The binder covered a largely hydrophobic surface on a peptidase C39 domain-containing protein from a viral metagenome, where exposed strands lay among helices and loops. All structures and binding effects described here were computed, and none was measured.

Target sequence: MKLFRELIQPTCNTCLLTCLAMITGRSVRYVRKVFKGKGIPTPTVAQTIPFLVEHGVYLALWIDMGGEKLRVKDKLILTLNIKNRPALLVVYINDTVTHAVIWDGKRVLDPDGDLKKPKRLSSYKVIEYWPIILSDKIYNKLIKGRKK

Starting design, a 72-residue minibinder: MSRVFRTRYGRIQTAEDFAEAVFRFFSENNPEFNQLSDESRRKLREKAKITFRIYSKLGDEILRDFLRVFFR

In the starting model, binder Y55 lay among target I49, V53 and Y58 and hydrogen-bonded to the backbone of L59. Binder F66, V69 and F70 covered the strands around target Y58, A60 and I133, while F26 and L44 met the target's loop residue L61. Binder R68 and R72 formed salt bridges with target D136. Each variant was made from the incumbent, the best design up to that point, and all mutations were in the binder.

The I62L+F70L variant's predicted engagement with the target remained steady. Leucine at 62 still met target V53, while the smaller side chain at 70 kept I133 and traded A60 and L61 for W62. The binder settled into a different position, and the starting design remained the incumbent.

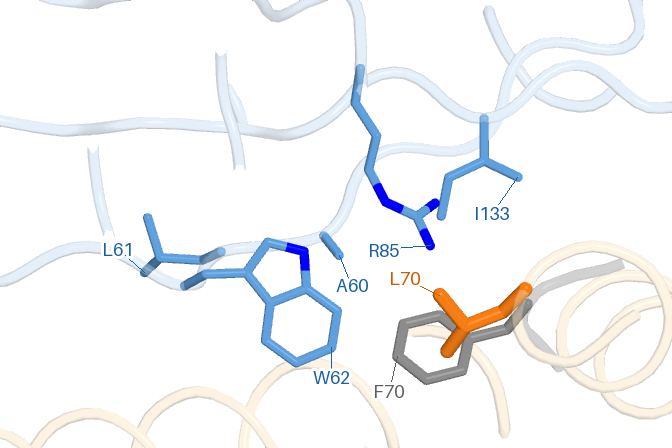
F70L near target A60, L61, W62 and I133, with the old side chain gray, the new one orange and target residues blue. Each close-up shows one of several predicted models, with close polar atoms joined by dashes; the text counts only contacts that most of the models share.

The Q35K+D65E change seemed to help predicted binding, and became the incumbent. Neither residue at 35 had a lasting contact, and the longer glutamate only grazed target Y58, to which aspartate had hydrogen-bonded. The contacts did not explain the gain.

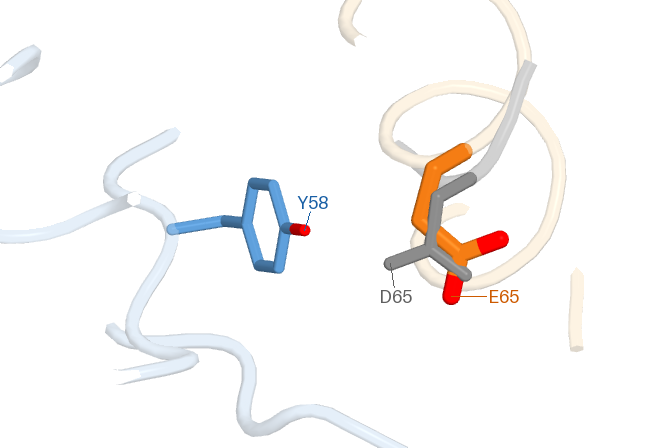
D65E beside target Y58.

Next came T51Q+V69I+F70L, which hurt modelled binding. Glutamine added hydrogen bonds to the backbone of target L59 and A60, and isoleucine kept valine's partners. Leucine, however, scarcely reached target A60, L61 and I133. The extra bonds may not have repaid the looser packing, although F70L had been tolerated in other company.

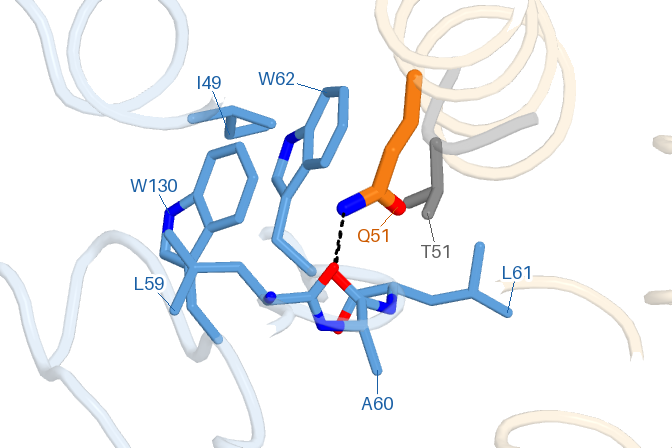
T51Q beside target L59, A60, L61 and W62.

Once L44I+Y55D was introduced, the design became a far weaker binder in prediction, with no reliable placement on the target. Aspartate put a short, charged group where a ring had rested against target I49, Y58 and L59, plausibly a greater disturbance than swapping the leucine beside L61 for its isomer.

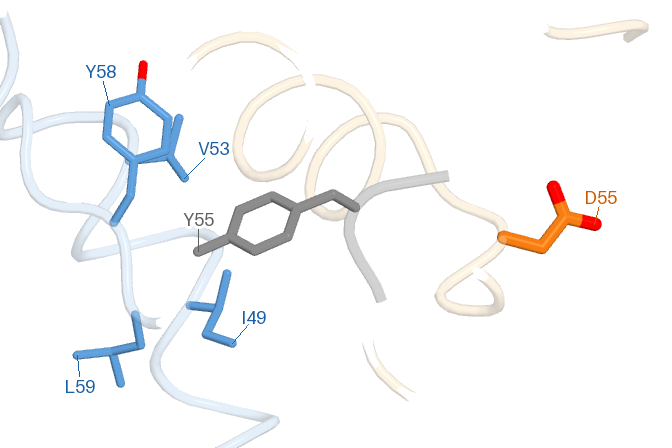
Y55D near target I49, V53, Y58 and L59, with the variant laid onto the earlier design's pose.

The L36V+K47E+Y55F variant's predicted engagement faded sharply. Valine found target I77 and glutamate stayed against W62, but phenylalanine kept only Y58, losing I49 and the hydrogen bond to L59 as the binder moved. The tyrosine hydroxyl may have helped fix the binder's position.

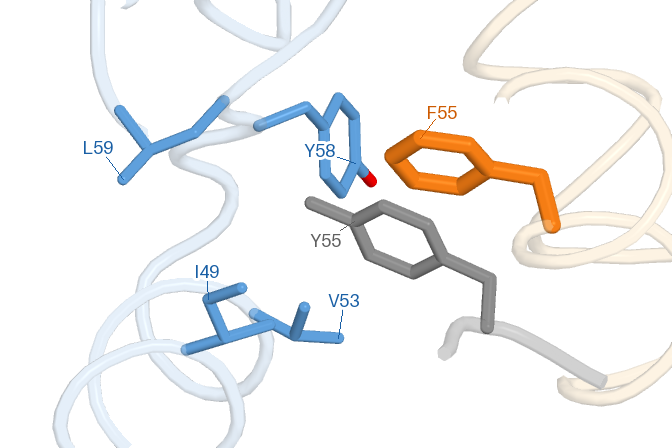
Y55F near target I49, V53, Y58 and L59.

The F33L+K35R+V69T change seemed to hurt predicted binding. Leucine only brushed target L80, which phenylalanine had covered, and position 35 remained free. Threonine, shaped like valine but polar, kept target I133 and lost Y58. Thinner hydrophobic contact at two sites was a likely cause.

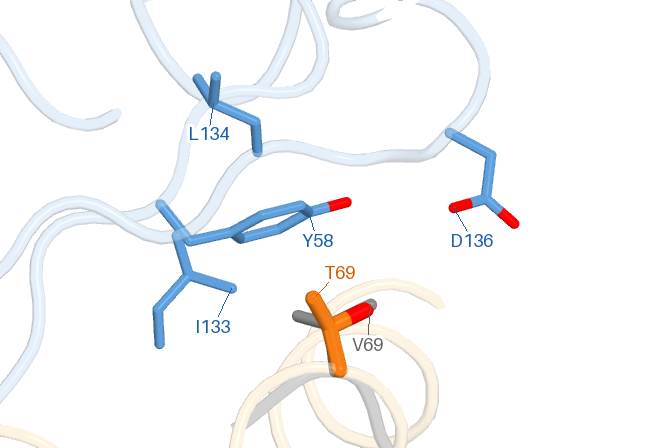
V69T near target Y58 and I133.

With F26S+K35L+L44W, modelled binding suffered. Serine was too small to reach target L61, tryptophan lay against W62 instead of L61, and leucine at 35 found no partner. Target L61 thus lost two hydrophobic neighbours, which probably mattered.

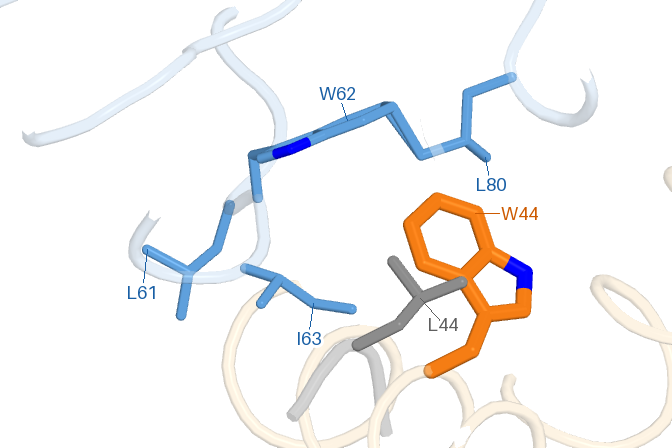
L44W near target L61 and W62.

Once N30Y+Y55L+R68G was introduced, predicted binding became far weaker, and the complex could not be modelled with confidence. The mutations added bulk near target L80, removed the ring and hydroxyl at 55, and took away a salt-bridge partner of target D136. Their separate costs were unknown.

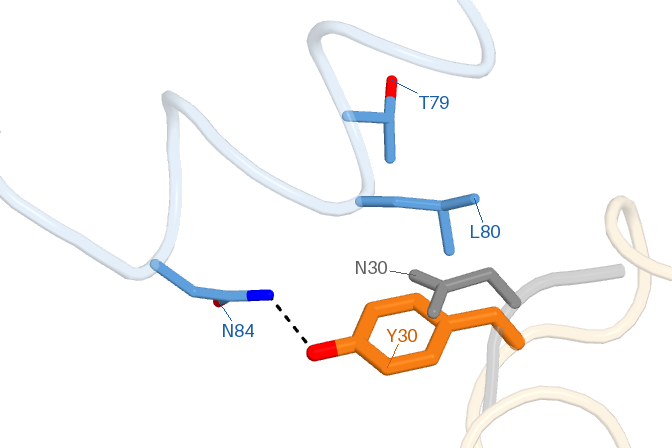
N30Y near target T79, L80 and N84.

The E65V+R72H variant's computed engagement fell steeply. Valine sat against target Y58, but histidine kept none of arginine's contacts with L134, D136 and Y139, and binder R68 lost its salt bridge too. Which of these changes caused the fall could not be resolved.

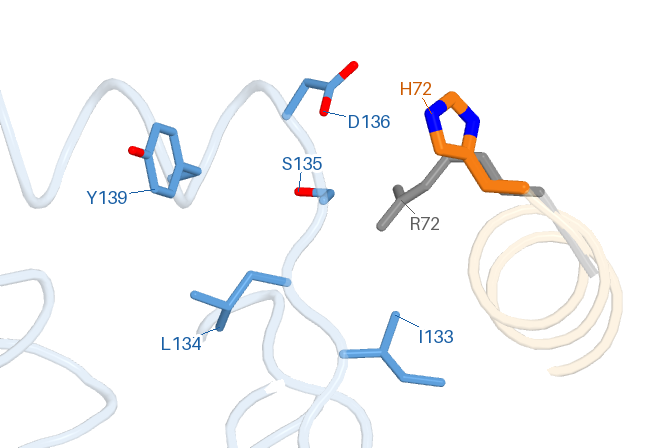
R72H near target L134, D136 and Y139.

The K47S+T51D+R72Q change seemed to help in the prediction, and became the incumbent. Lysine had leaned on target W62, whereas serine hydrogen-bonded to that residue's backbone and touched L61. Aspartate kept threonine's contact with target A60 and its bond to the L61 backbone. Binder F26 gained target T79, and binder K35 and L36 reached K75. Short polar side chains apparently suited the exposed backbone, though no single mutation could be credited. Glutamine only skimmed target L134 and D136, and both salt bridges disappeared, so they appeared dispensable.

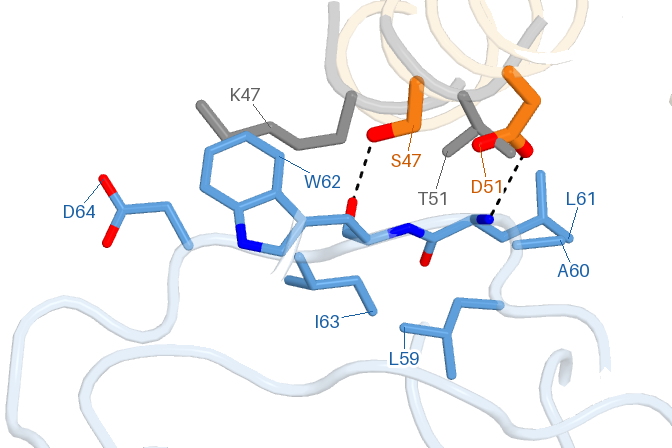
T51D and K47S beside target A60, L61 and W62.

Then came F23S+L44I+V69L, which left modelled binding about the same. Position 23 had no lasting target contact in either form. Isoleucine kept target L76 while giving up L61, and leucine retained Y58, I133 and S135. The tolerance of L44I here pointed to Y55D as the cause of that earlier pair's decline.

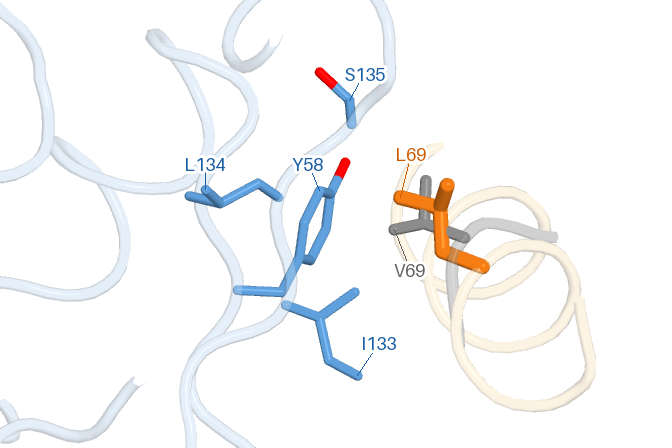
V69L near target Y58, I133 and S135.

Once F26Q+S27A was introduced, the design was predicted to bind far more weakly. Glutamine hydrogen-bonded to the backbone of target T79 but abandoned L61 and L80, while position 27 stayed clear of the target. A polar bond seemed a poor exchange for a ring spanning two leucines.

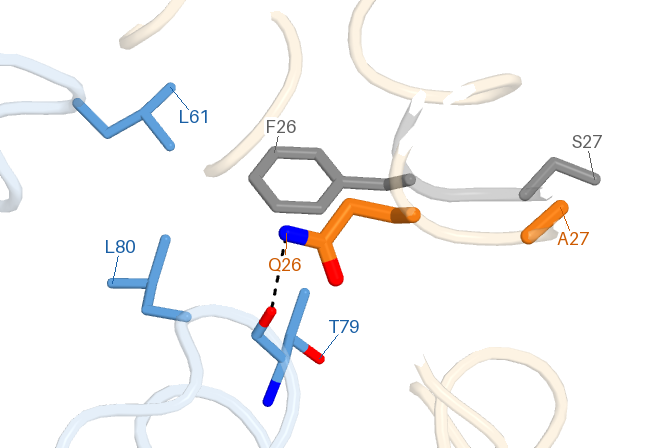
F26Q and S27A near target L61, T79 and L80.

The S47P+E65D+F66V variant's predicted engagement dropped greatly, leaving no dependable model of the complex. Proline could not donate a hydrogen bond to the target W62 backbone and may have distorted the binder's third helix. Valine offered much less surface to target Y58 and A60 than phenylalanine had, while E65D merely restored the starting residue.

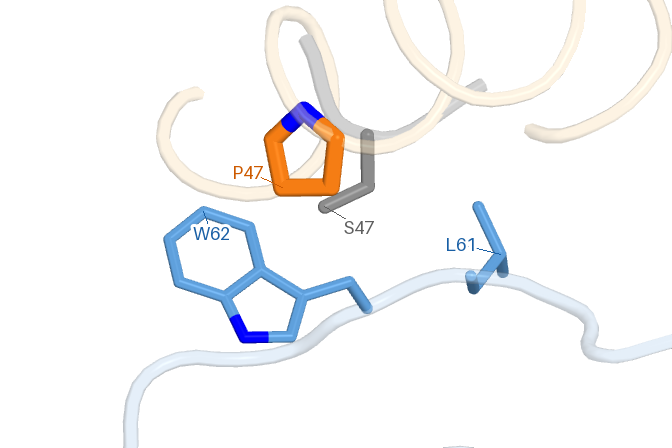
S47P near target L61 and W62.

The F26Q+R42Q change seemed to hurt predicted binding badly. Glutamine at 26 left target L61, T79 and L80 for W62, and the displaced binder also lost contacts with K75 and L76. Position 42 had no partner before or after. Two large declines sharing F26Q, each paired with a mutation outside the interface, implicated the lost phenylalanine.

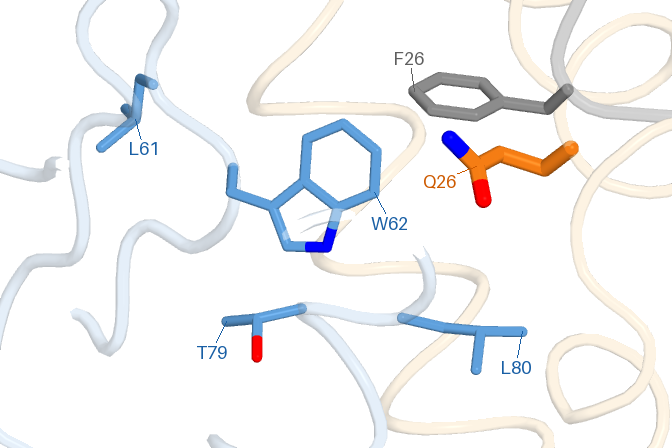
F26Q near target L61, W62, T79 and L80.

In the case of S40I+Y55S, modelled binding was greatly harmed, and the binder's position became uncertain. Binder S40 had only fringed target L76, whereas Y55 had been central. Serine kept a hydroxyl but presumably could neither reach the target L59 backbone nor fill the space among I49, V53 and Y58.

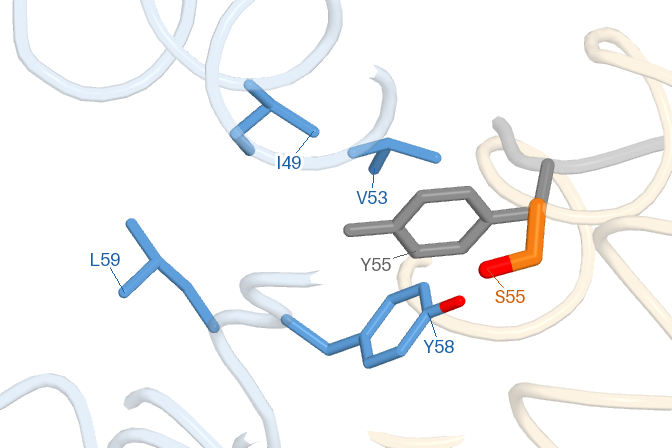
Y55S near target I49, V53, Y58 and L59.

Once F33Y+L36R+E65Y was introduced, the design became a far weaker binder by computation. Tyrosine at 33 lost target T79, and arginine lost K75 and hardly met L76, perhaps disfavored beside a lysine and a leucine. Tyrosine at 65 gained target Y58 and S135, but the binder moved and its V69 lost hold of Y58.

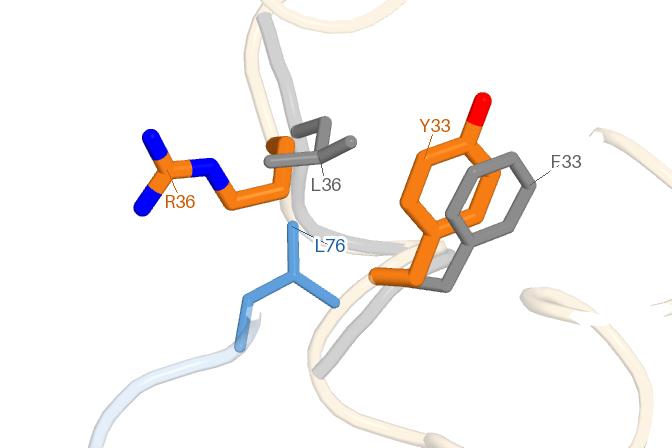
L36R and F33Y near target L76, with the old binder laid onto the new pose.

The F25Y+V69L variant's predicted engagement held roughly level. The new tyrosine made only a glancing contact with target R85, and leucine again preserved valine's contacts with Y58, I133 and S135. That site seemed to accept extra aliphatic bulk without rewarding it.

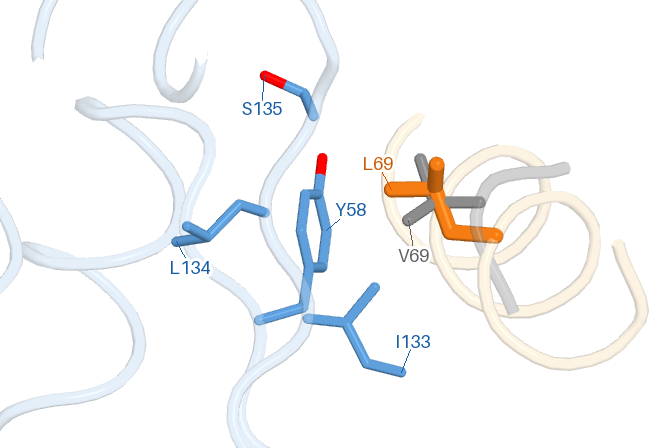
V69L beside target Y58, I133 and S135.

The N30Q+D51G+I62L change seemed to hurt predicted binding severely, and no trustworthy arrangement emerged. Glutamine lengthened the side chain beside target T79, and I62L had been tolerated before. Glycine removed the side chain facing target A60 and L61 and may have loosened the helix, making it a plausible but unproven cause.

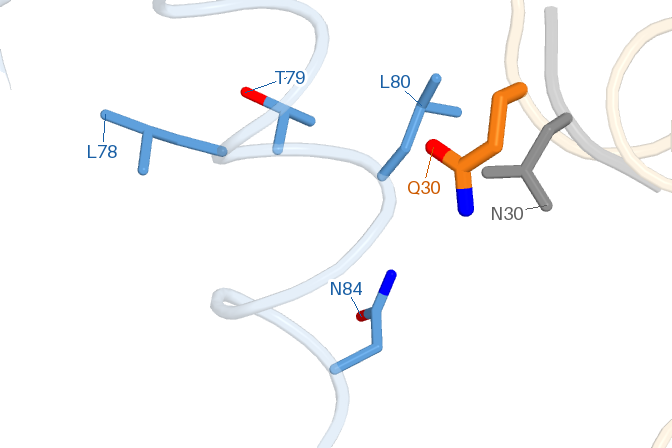
N30Q near target L78, T79 and L80.

As for L58V+Q72H, it hurt modelled binding greatly. Valine lost a faint contact with target V53, histidine lost light contacts with L134 and D136, and binder V69 parted from S135. Such small losses did not explain so large a decline, although both variants with histidine at 72 had fared poorly.

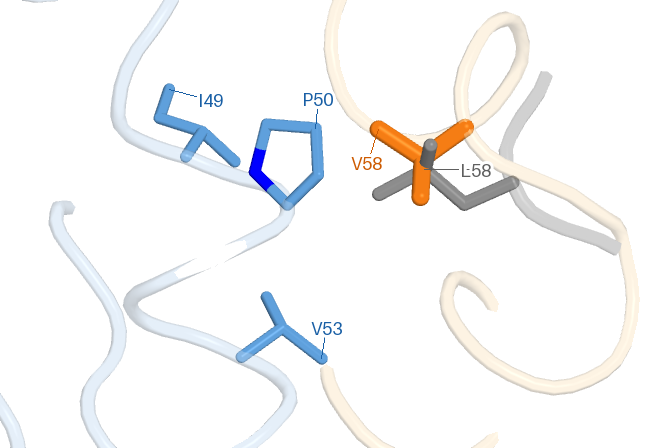
L58V near target I49, P50 and V53.

The best design overall carried Q35K+D65E and K47S+T51D+R72Q. It was predicted to bind far better than the starting design, with a confidently modelled interface.

Final design: MSRVFRTRYGRIQTAEDFAEAVFRFFSENNPEFNKLSDESRRKLRESAKIDFRIYSKLGDEILREFLRVFFQ

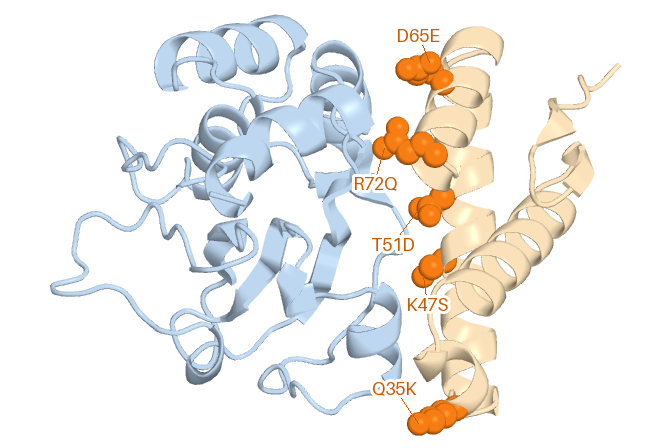
The final complex, with the target pale blue, the binder pale orange and side chains that differ from the start as orange spheres.

For this target, the predictions favored a hydrophobic interface anchored by hydrogen bonds to exposed backbone. The strongest cases were for binder Y55, filling the space among target I49, V53 and Y58 while bonding to L59, and binder F26, spanning target L61, T79 and L80. Every variant that replaced either fared worse, though always alongside other mutations. The favored design also had short polar residues at 47 and 51 against the backbone of target W62 and L61, phenylalanines at 66 and 70 over target A60, and F33 and L36 along the target helix bearing K75, L76 and T79. Binder position 44 accepted leucine or isoleucine, and 69 valine or leucine, while salt bridges to target D136 appeared optional. The predictions argued against losing the ring at 26 or either the ring or the hydroxyl at 55 and, more tentatively, against proline at 47, glycine at 51, threonine at 69 and histidine at 72.